# Substitutions in a minibinder against a Mucorales HMG box protein

The target was an HMG box domain-containing protein from Mucorales, and the binder was a 93-residue minibinder. All structures and effects on binding came from computational prediction, not measurement.

Target sequence: MTNTAITNTTDTAKNNDEIQRPMNSFMVFRSEKRDEIASRCPGASYCDISKVIAKWWKELPEEEKEPYRERARIAKIEHANMYK

Starting design: MSEIDKVINEIYEVSDGFYDKYVKELSLLIDVFEMIDKGADKREVVKLLNKRKKDFEKAASEEKDEEIKSKLIRTVELIKKLIELLEEEIANQ

Folding the sequences together gives this model.
Amino acid sequence: MTNTAITNTTDTAKNNDEIQRPMNSFMVFRSEKRDEIASRCPGASYCDISKVIAKWWKELPEEEKEPYRERARIAKIEHANMYK
Amino acid sequence: MSEIDKVINEIYEVSDGFYDKYVKELSLLIDVFEMIDKGADKREVVKLLNKRKKDFEKAASEEKDEEIKSKLIRTVELIKKLIELLEEEIANQ
């Protein structure tokens, strides 16, 4: 009953798409932005995309980096649990 | 987990100590790791890894903070190991 969250463990167990590497916050940000840039700039070179994302991260206000730090913290815990 | 994957993961972990200062160099290196994940031609990957290795060698030579410098040097060593593993796979094709 209130244990629906326990039986509905799929929400906590289904985050594996985001956890393949022990990513830091920039890498989480980069992963998210790749799809956006690729769809908006289909002719852009791979190298140009990577430089743009690095520039965007440098320009991002510190408070806007915080969600990516939290996602990175979680991803590293899950990676460590996966590879004991 | 493959030996190549273990080396890539270790580069990710080492980069925690320097990425804020070297995000451009790191972003370019990750491009090559994504090419590996997508099955790109191993000879092209080795060529690009050698280029990225030189980026980090230059960064290490210029870096004044000894802790950051040691992590950049470690990254170079890990890139060299990655190249060796890929060259072994090419030779065994």

The starting design met the target with two helices. The first ran along the target's loop from Arg21 to Asn24, laying binder Tyr12 on that loop and binder Tyr19 on target Phe26. The second covered target Phe26, Met27 and Ala54 and presented acidic side chains to target Arg21, Arg30 and Arg34.

Each variant was built on the best design so far, called the parent sequence, and compared with it. Substituted residues always belong to the binder.

1. The first variant combined Asn9 to Asp, Tyr12 to Leu and Glu34 to Lys. Asn9 had hydrogen-bonded to target Arg21, Tyr12 had covered that loop, and Glu34 had formed salt bridges with target Arg30 and Arg34. The predicted interface was far worse than the parent's, with no reliable placement of the binder. Lysine facing two arginines was a plausible cause, as was losing the aromatic ring.

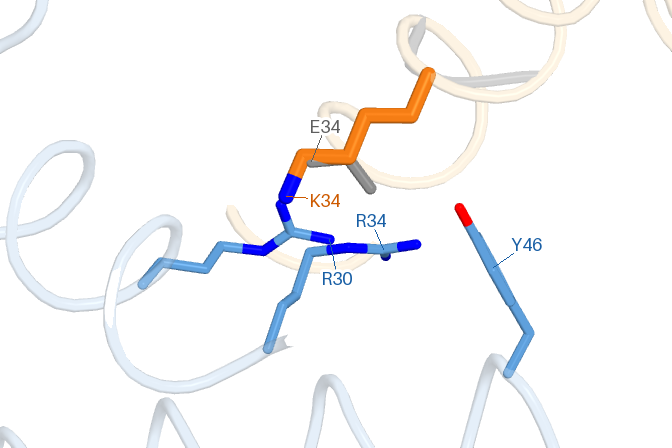
Glu34 to Lys, laid onto the parent's pose near target Arg30, Arg34 and Tyr46, with the old side chain gray, the new one orange and target residues blue. Only one of the repeated predictions is pictured each time, with dashes for its possible hydrogen bonds; the text counts only contacts that most of the models share.

2. Ile8 to Ala was paired with Glu34 to Trp. Ile8 had rested against target Arg21, while Glu34 had engaged target Arg30, Arg34 and Tyr46. With these in place, the model engaged the target less well and left the arrangement uncertain. Alanine offers less packing surface, and tryptophan cannot form salt bridges; either could have mattered.

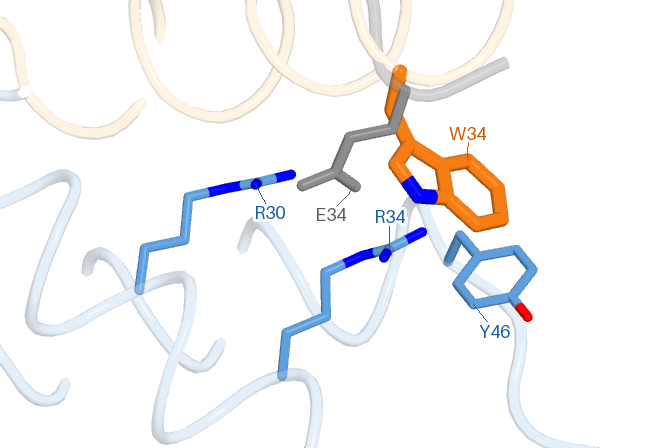
Glu34 to Trp, with target Arg30, Arg34 and Tyr46.

3. Met1 to Gln, Asn9 to Phe and Glu13 to Asp came together. Met1 had touched target Tyr83, and the other two had met target Pro22, with Asn9 also reaching Arg21 and His79. According to the model, the set greatly diminished binding, and no dependable complex emerged. Phenylalanine may have been too bulky and nonpolar for this site.

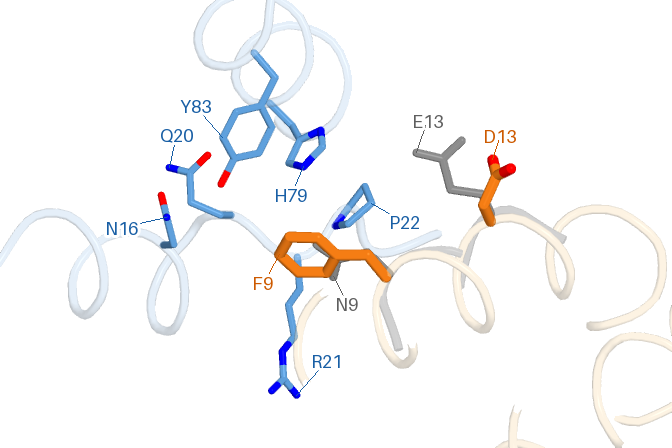
Asn9 to Phe and Glu13 to Asp, with target Arg21, Pro22, His79 and Tyr83.

4. This variant carried Ile8 to Glu and Asp31 to Glu. Ile8 had leaned on target Arg21, and Asp31 had contacted target Arg30, Tyr46 and Ser50. The predicted binding outlook was neutral, so the parent stayed. Glu8 added a salt bridge to target Arg21, while Glu31 added one to target Arg34 but lost the Ser50 hydrogen bond. Extra charge pairs may earn little where acids already attend the arginines.

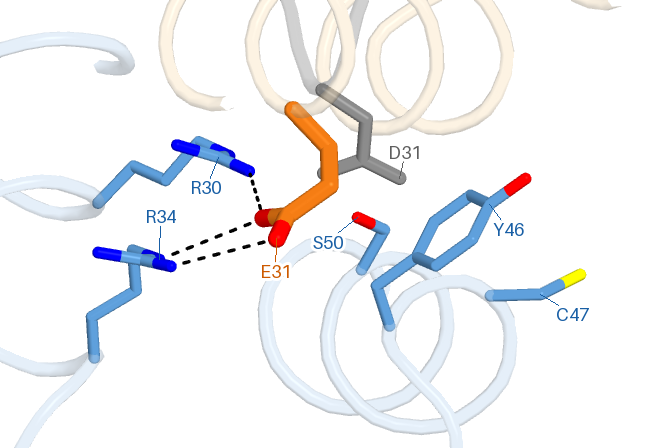
Asp31 to Glu, with target Arg30, Arg34, Tyr46 and Ser50.

5. The substitutions were Ile8 to Val, Glu13 to Asp and Asp16 to Leu. The old residues had touched target Arg21, Pro22 and Lys76 respectively, the last through a salt bridge. Predicted binding deteriorated, and the model could not place the binder with confidence. Two shortened side chains and a lost charge may have loosened the first helix's hold.

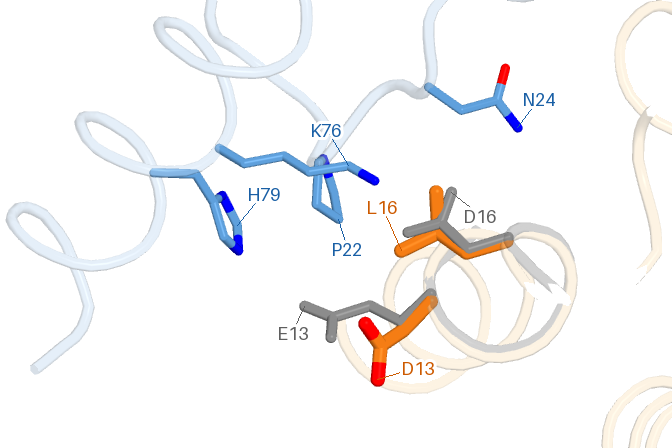
Asp16 to Leu and Glu13 to Asp, laid onto the parent's pose near target Pro22, Asn24, Lys76 and His79.

6. Ser27 to Tyr accompanied Leu28 to Glu. Ser27 had sat against target Phe26, hydrogen-bonding to Arg30 and the backbone of Ser50, and Leu28 had touched target Cys47. All told, the variant was predicted to bind far more weakly, without a trustworthy pose. A serine so closely surrounded probably left no room for a ring, though the new acid may also have hurt.

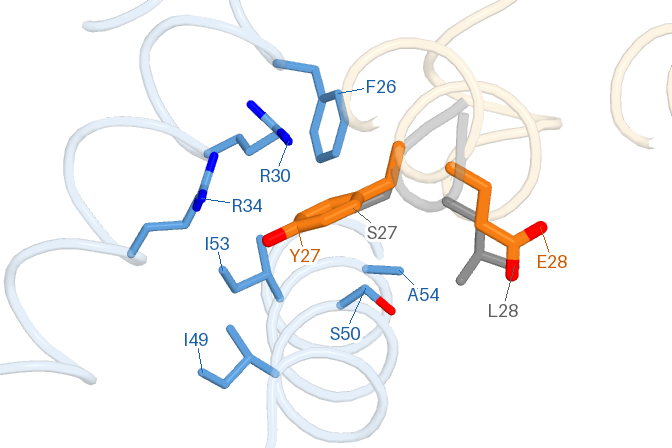
Ser27 to Tyr and Leu28 to Glu, with target Phe26, Arg30, Ser50 and Ala54.

7. Asn9 to Phe returned, with Ile30 to Val and Glu34 to Gln. Asn9 had bonded to target Arg21, Ile30 had lain on target Met27 and Arg30, and Glu34 had paired with target Arg30 and Arg34. The modelled interface was much poorer than the parent's, and its geometry was unreliable. Phe9 again fell under suspicion, but reduced packing and a neutralized acid were also candidates.

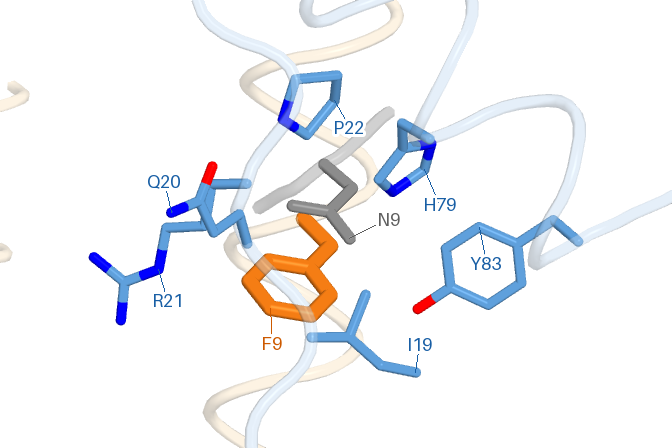
Asn9 to Phe, with target Arg21, Pro22, His79 and Tyr83.

8. Val23 to Pro and Lys24 to Glu altered the start of the second helix. Val23 had nestled against target Phe26, Ala54 and Lys58, and Lys24 against target Lys51. The target was engaged better in the model, and this variant became the parent sequence.

Both positions kept their partners, while binder Tyr19, Leu26 and Ser27 gained contacts with target Trp57, Phe26 and Ser50 respectively. Proline often suits a helix's first turn, and glutamate probably relieved repulsion between the two lysines.

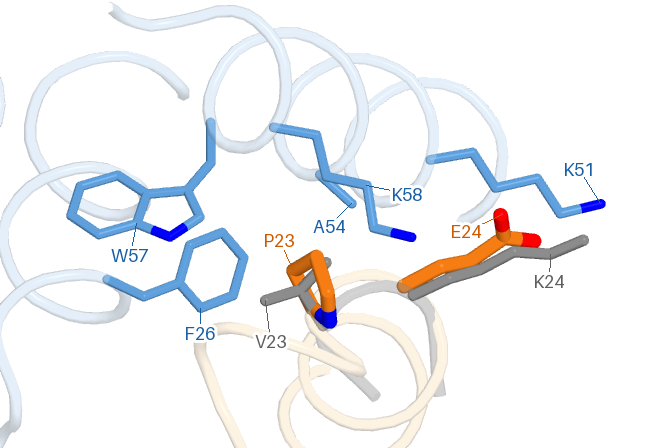
Val23 to Pro and Lys24 to Glu, with target Phe26, Lys51, Ala54, Trp57 and Lys58.

9. Asp20 to Glu, Leu26 to Met and Lys38 to Ser followed. Asp20 had bonded to target Trp57 and Lys65, Leu26 had covered target Phe26 and Met27, and Lys38 had no lasting partner. The prediction was for diminished binding. Glu20 traded its partners for target Arg69 and came near the like-charged Glu62, Met26 only grazed target Met27, and Ser38 stayed clear. Length and shape apparently mattered even where chemistry was conserved.

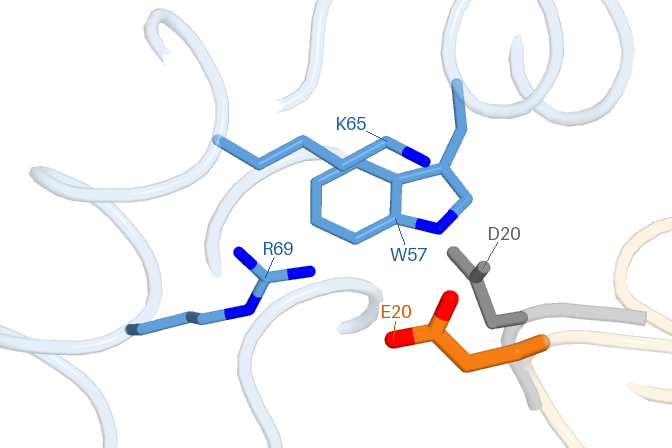
Asp20 to Glu, with target Trp57, Lys65 and Arg69.

10. Met1 to Leu was tested with Asn9 to Gln. Met1 had touched target Tyr83, and Asn9 target Arg21 and Pro22. The computed outlook for binding was neutral, and the parent was kept. Leu1 made no regular contact, and Gln9 stayed on target Pro22 without the hydrogen bond to Arg21. Neither lost interaction seemed essential.

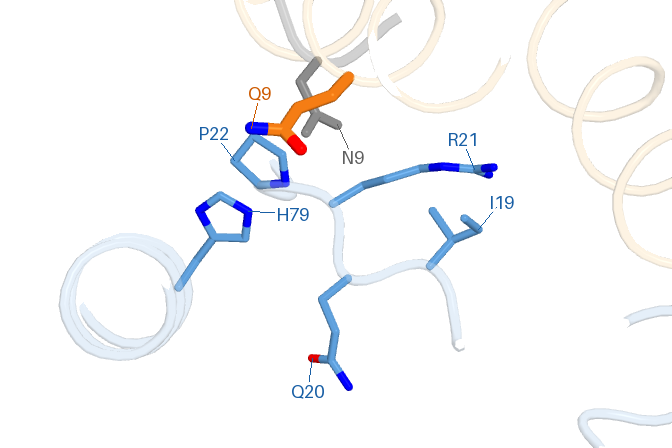
Asn9 to Gln, with target Arg21, Pro22 and His79.

11. Asp16 to Leu and Asp37 to Leu replaced acids that had formed salt bridges with target Lys76 and Arg21. Modelled binding deteriorated. Leu16 settled against target Asn24, Leu37 scarcely reached target Arg21, and binder Met1 and Asp5 lost contacts. Nonpolar packing appeared to be a poor exchange for these charge pairs.

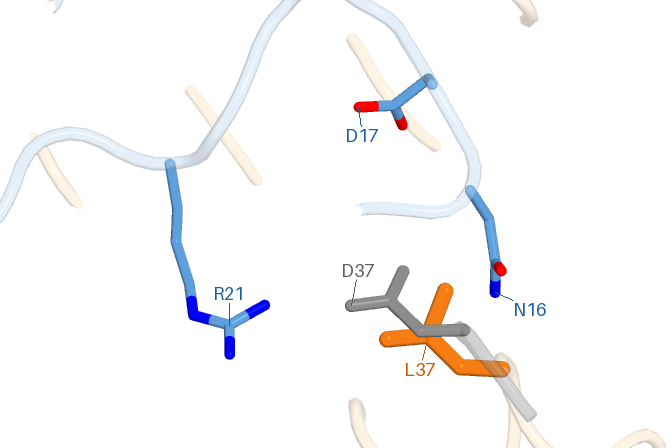
Asp37 to Leu, with target Asn16, Asp17 and Arg21.

12. Pro23 to Ile was combined with Glu24 to Lys. Pro23 had fitted against target Phe26, Ala54 and Lys58, and Glu24 against target Lys51. Overall, the variant was expected to bind more weakly. Ile23 touched target Trp57 instead of Lys58, Lys24 left target Lys51, and binder Asp20 and Leu26 each lost a contact. This supported the proline and glutamate pair without separating their contributions.

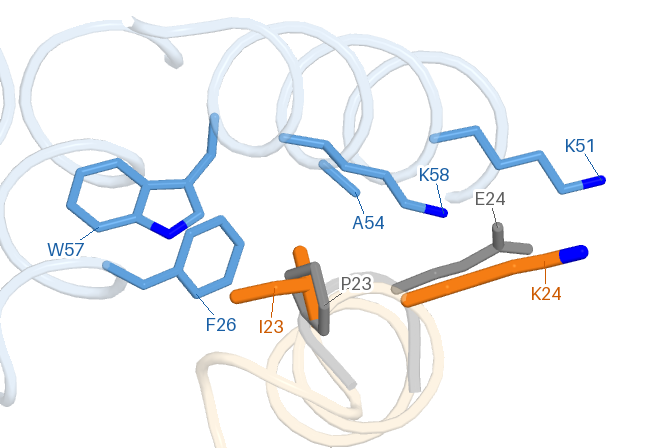
Pro23 to Ile and Glu24 to Lys, with target Phe26, Lys51, Ala54, Trp57 and Lys58.

13. Ile8 to Val came with Ser27 to His. Ile8 had lain along target Arg21, and Ser27 had met target Phe26 and hydrogen-bonded to Arg30 and Ser50. The computed interface fell far below the parent's, with no convincing docked arrangement. As with tyrosine, a ring at position 27 probably crowded the target, though Val8 could have contributed.

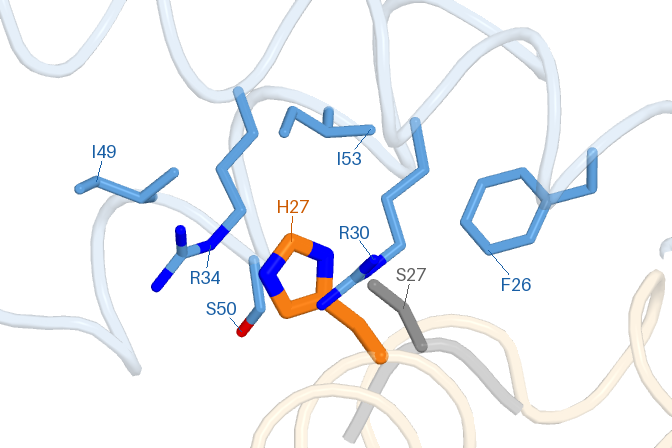
Ser27 to His, with target Phe26, Arg30 and Ser50.

14. Asp5 to His and Tyr12 to His were made together. Asp5 had touched target Ile19 and paired with Arg21, and Tyr12 had spanned target Arg21, Pro22, Met23 and Met27. The model engaged the target about as well as before, so the parent remained. His5 hydrogen-bonded to target Arg21, while His12 kept most of the packing and bonded to the backbone of target Pro22. Another flat ring seemed an adequate replacement.

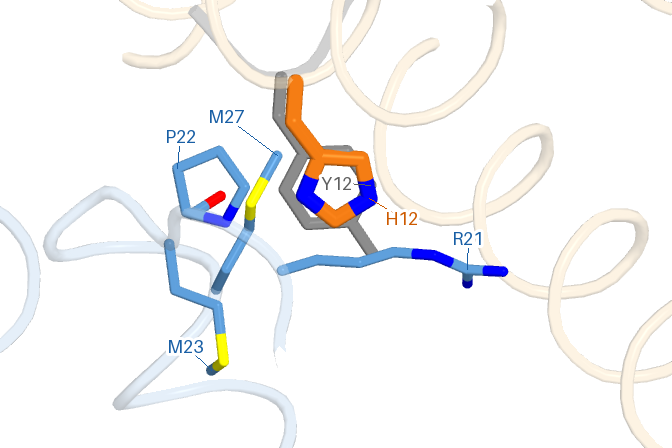
Tyr12 to His, with target Arg21, Pro22, Met23 and Met27.

15. This variant joined Asp5 to Glu, Asn9 to Asp and Leu28 to Arg. Asp5 and Asn9 had both bonded to target Arg21, and Leu28 had touched target Cys47. By the model's account, binding was greatly enhanced, and the variant became the parent sequence.

Glu5 only brushed the target, but Asp9 formed a salt bridge with target Arg21 and a hydrogen bond with His79. Arg28 paired with target Asp48 and lay against Ser50, despite the nearby positive Lys51. These new pairings may explain the gain. Asp9 had also appeared in the first variant, so that loss more likely reflected its companions.

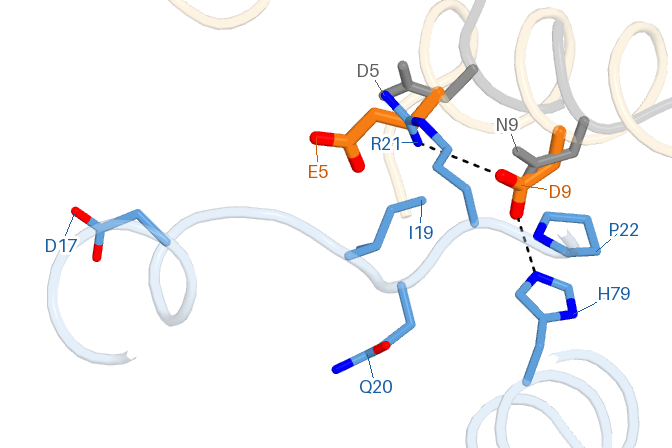
Asn9 to Asp and Asp5 to Glu, with target Ile19, Arg21, Pro22 and His79.

16. Asp9 to Asn was paired with Ile30 to Leu. Asp9 had engaged target Arg21 and His79, and in this parent Ile30 had touched only target Arg30. The predicted binding outlook was positive, and the variant became the parent sequence.

Asn9 gave up the salt bridge, kept the bond to target His79 and regained Pro22. Leu30 reached both target Met27 and Arg30, perhaps through a better-fitting shape. The charge at position 9 thus appeared dispensable, which made Arg28 a likelier source of the previous gain.

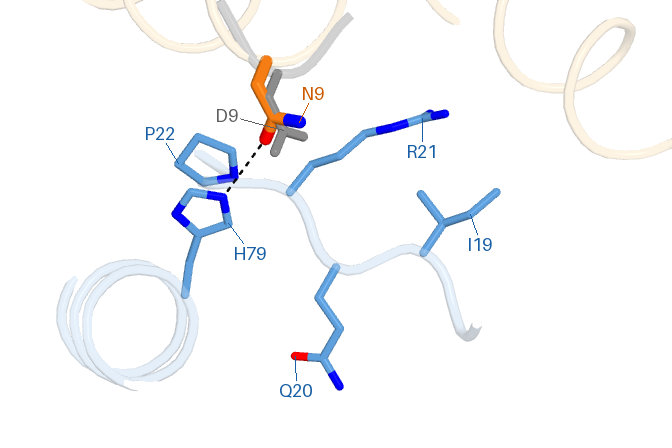
Asp9 to Asn, with target Arg21, Pro22 and His79.

17. Leu30 to Arg accompanied Asp37 to Glu. Leu30 had covered target Met27 and Arg30, and Asp37 had touched target Ile19 and paired with Arg21. Predicted binding deteriorated sharply. The binder's new arginine paired with target Asp17 but approached target Arg21 and Arg30. Glu37 kept its salt bridge while nearing target Asp17, and binder Glu5, Ile8 and Asn9 lost contacts. Repulsion between like charges was the likely cause.

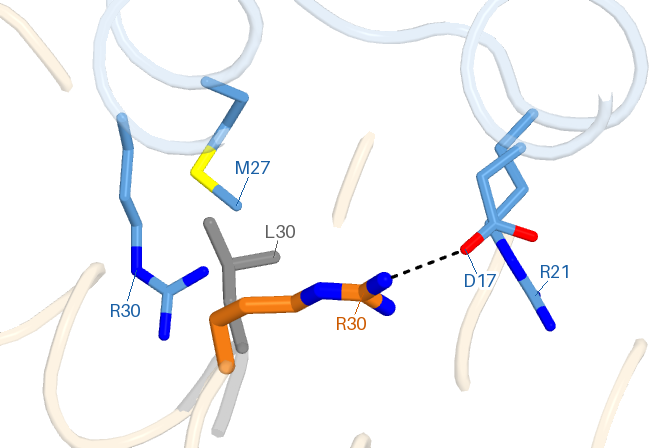
Leu30 to Arg, with target Asp17, Arg21, Met27 and Arg30.

The best design overall was variant 16, which carried Asp5 to Glu, Val23 to Pro, Lys24 to Glu, Leu28 to Arg and Ile30 to Leu. It was predicted to bind far better than the starting design, with a confidently modelled interface in which Glu5 and Glu24 formed salt bridges with target Arg21 and Lys51.

Final design: MSEIEKVINEIYEVSDGFYDKYPEELSRLLDVFEMIDKGADKREVVKLLNKRKKDFEKAASEEKDEEIKSKLIRTVELIKKLIELLEEEIANQ

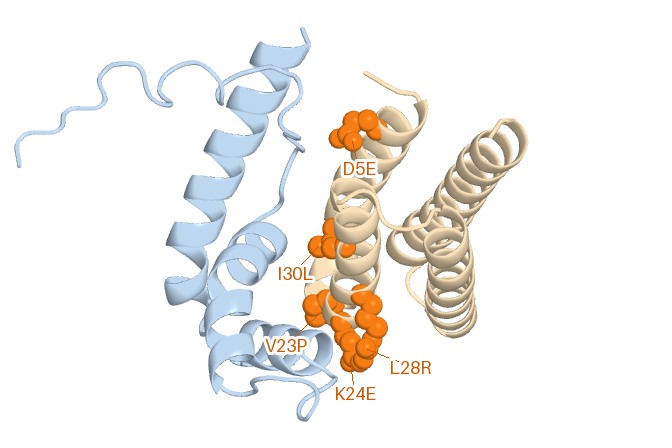
The final complex, with the target pale blue, the binder pale orange and side chains that differ from the start as orange spheres.

Because substitutions always came in groups, the preferences at single positions remain inferences. The predictions favored a close-fitting core over the target's Pro22, Met23, Phe26, Met27 and Trp57, supplied by aromatic rings at binder positions 12 and 19, proline at 23 and leucines at 26 and 30. Position 27 suited a small serine bonding to target Arg30 and Ser50, and position 9 a polar side chain, such as asparagine or aspartate, near target His79.

Around that core, the predictions favored complementary charges. Binder acids at 5 and 37 faced target Arg21, those at 31 and 34 faced Arg30, and those at 16, 20 and 24 faced Lys76, Lys65 and Lys51. Binder Arg28 answered the target's acidic Asp48. The changes to avoid, as modelled, were rings at 27, phenylalanine at 9, nonpolar replacements for the paired acids, and positive charges at 30 or 34, where they would face the target's arginines.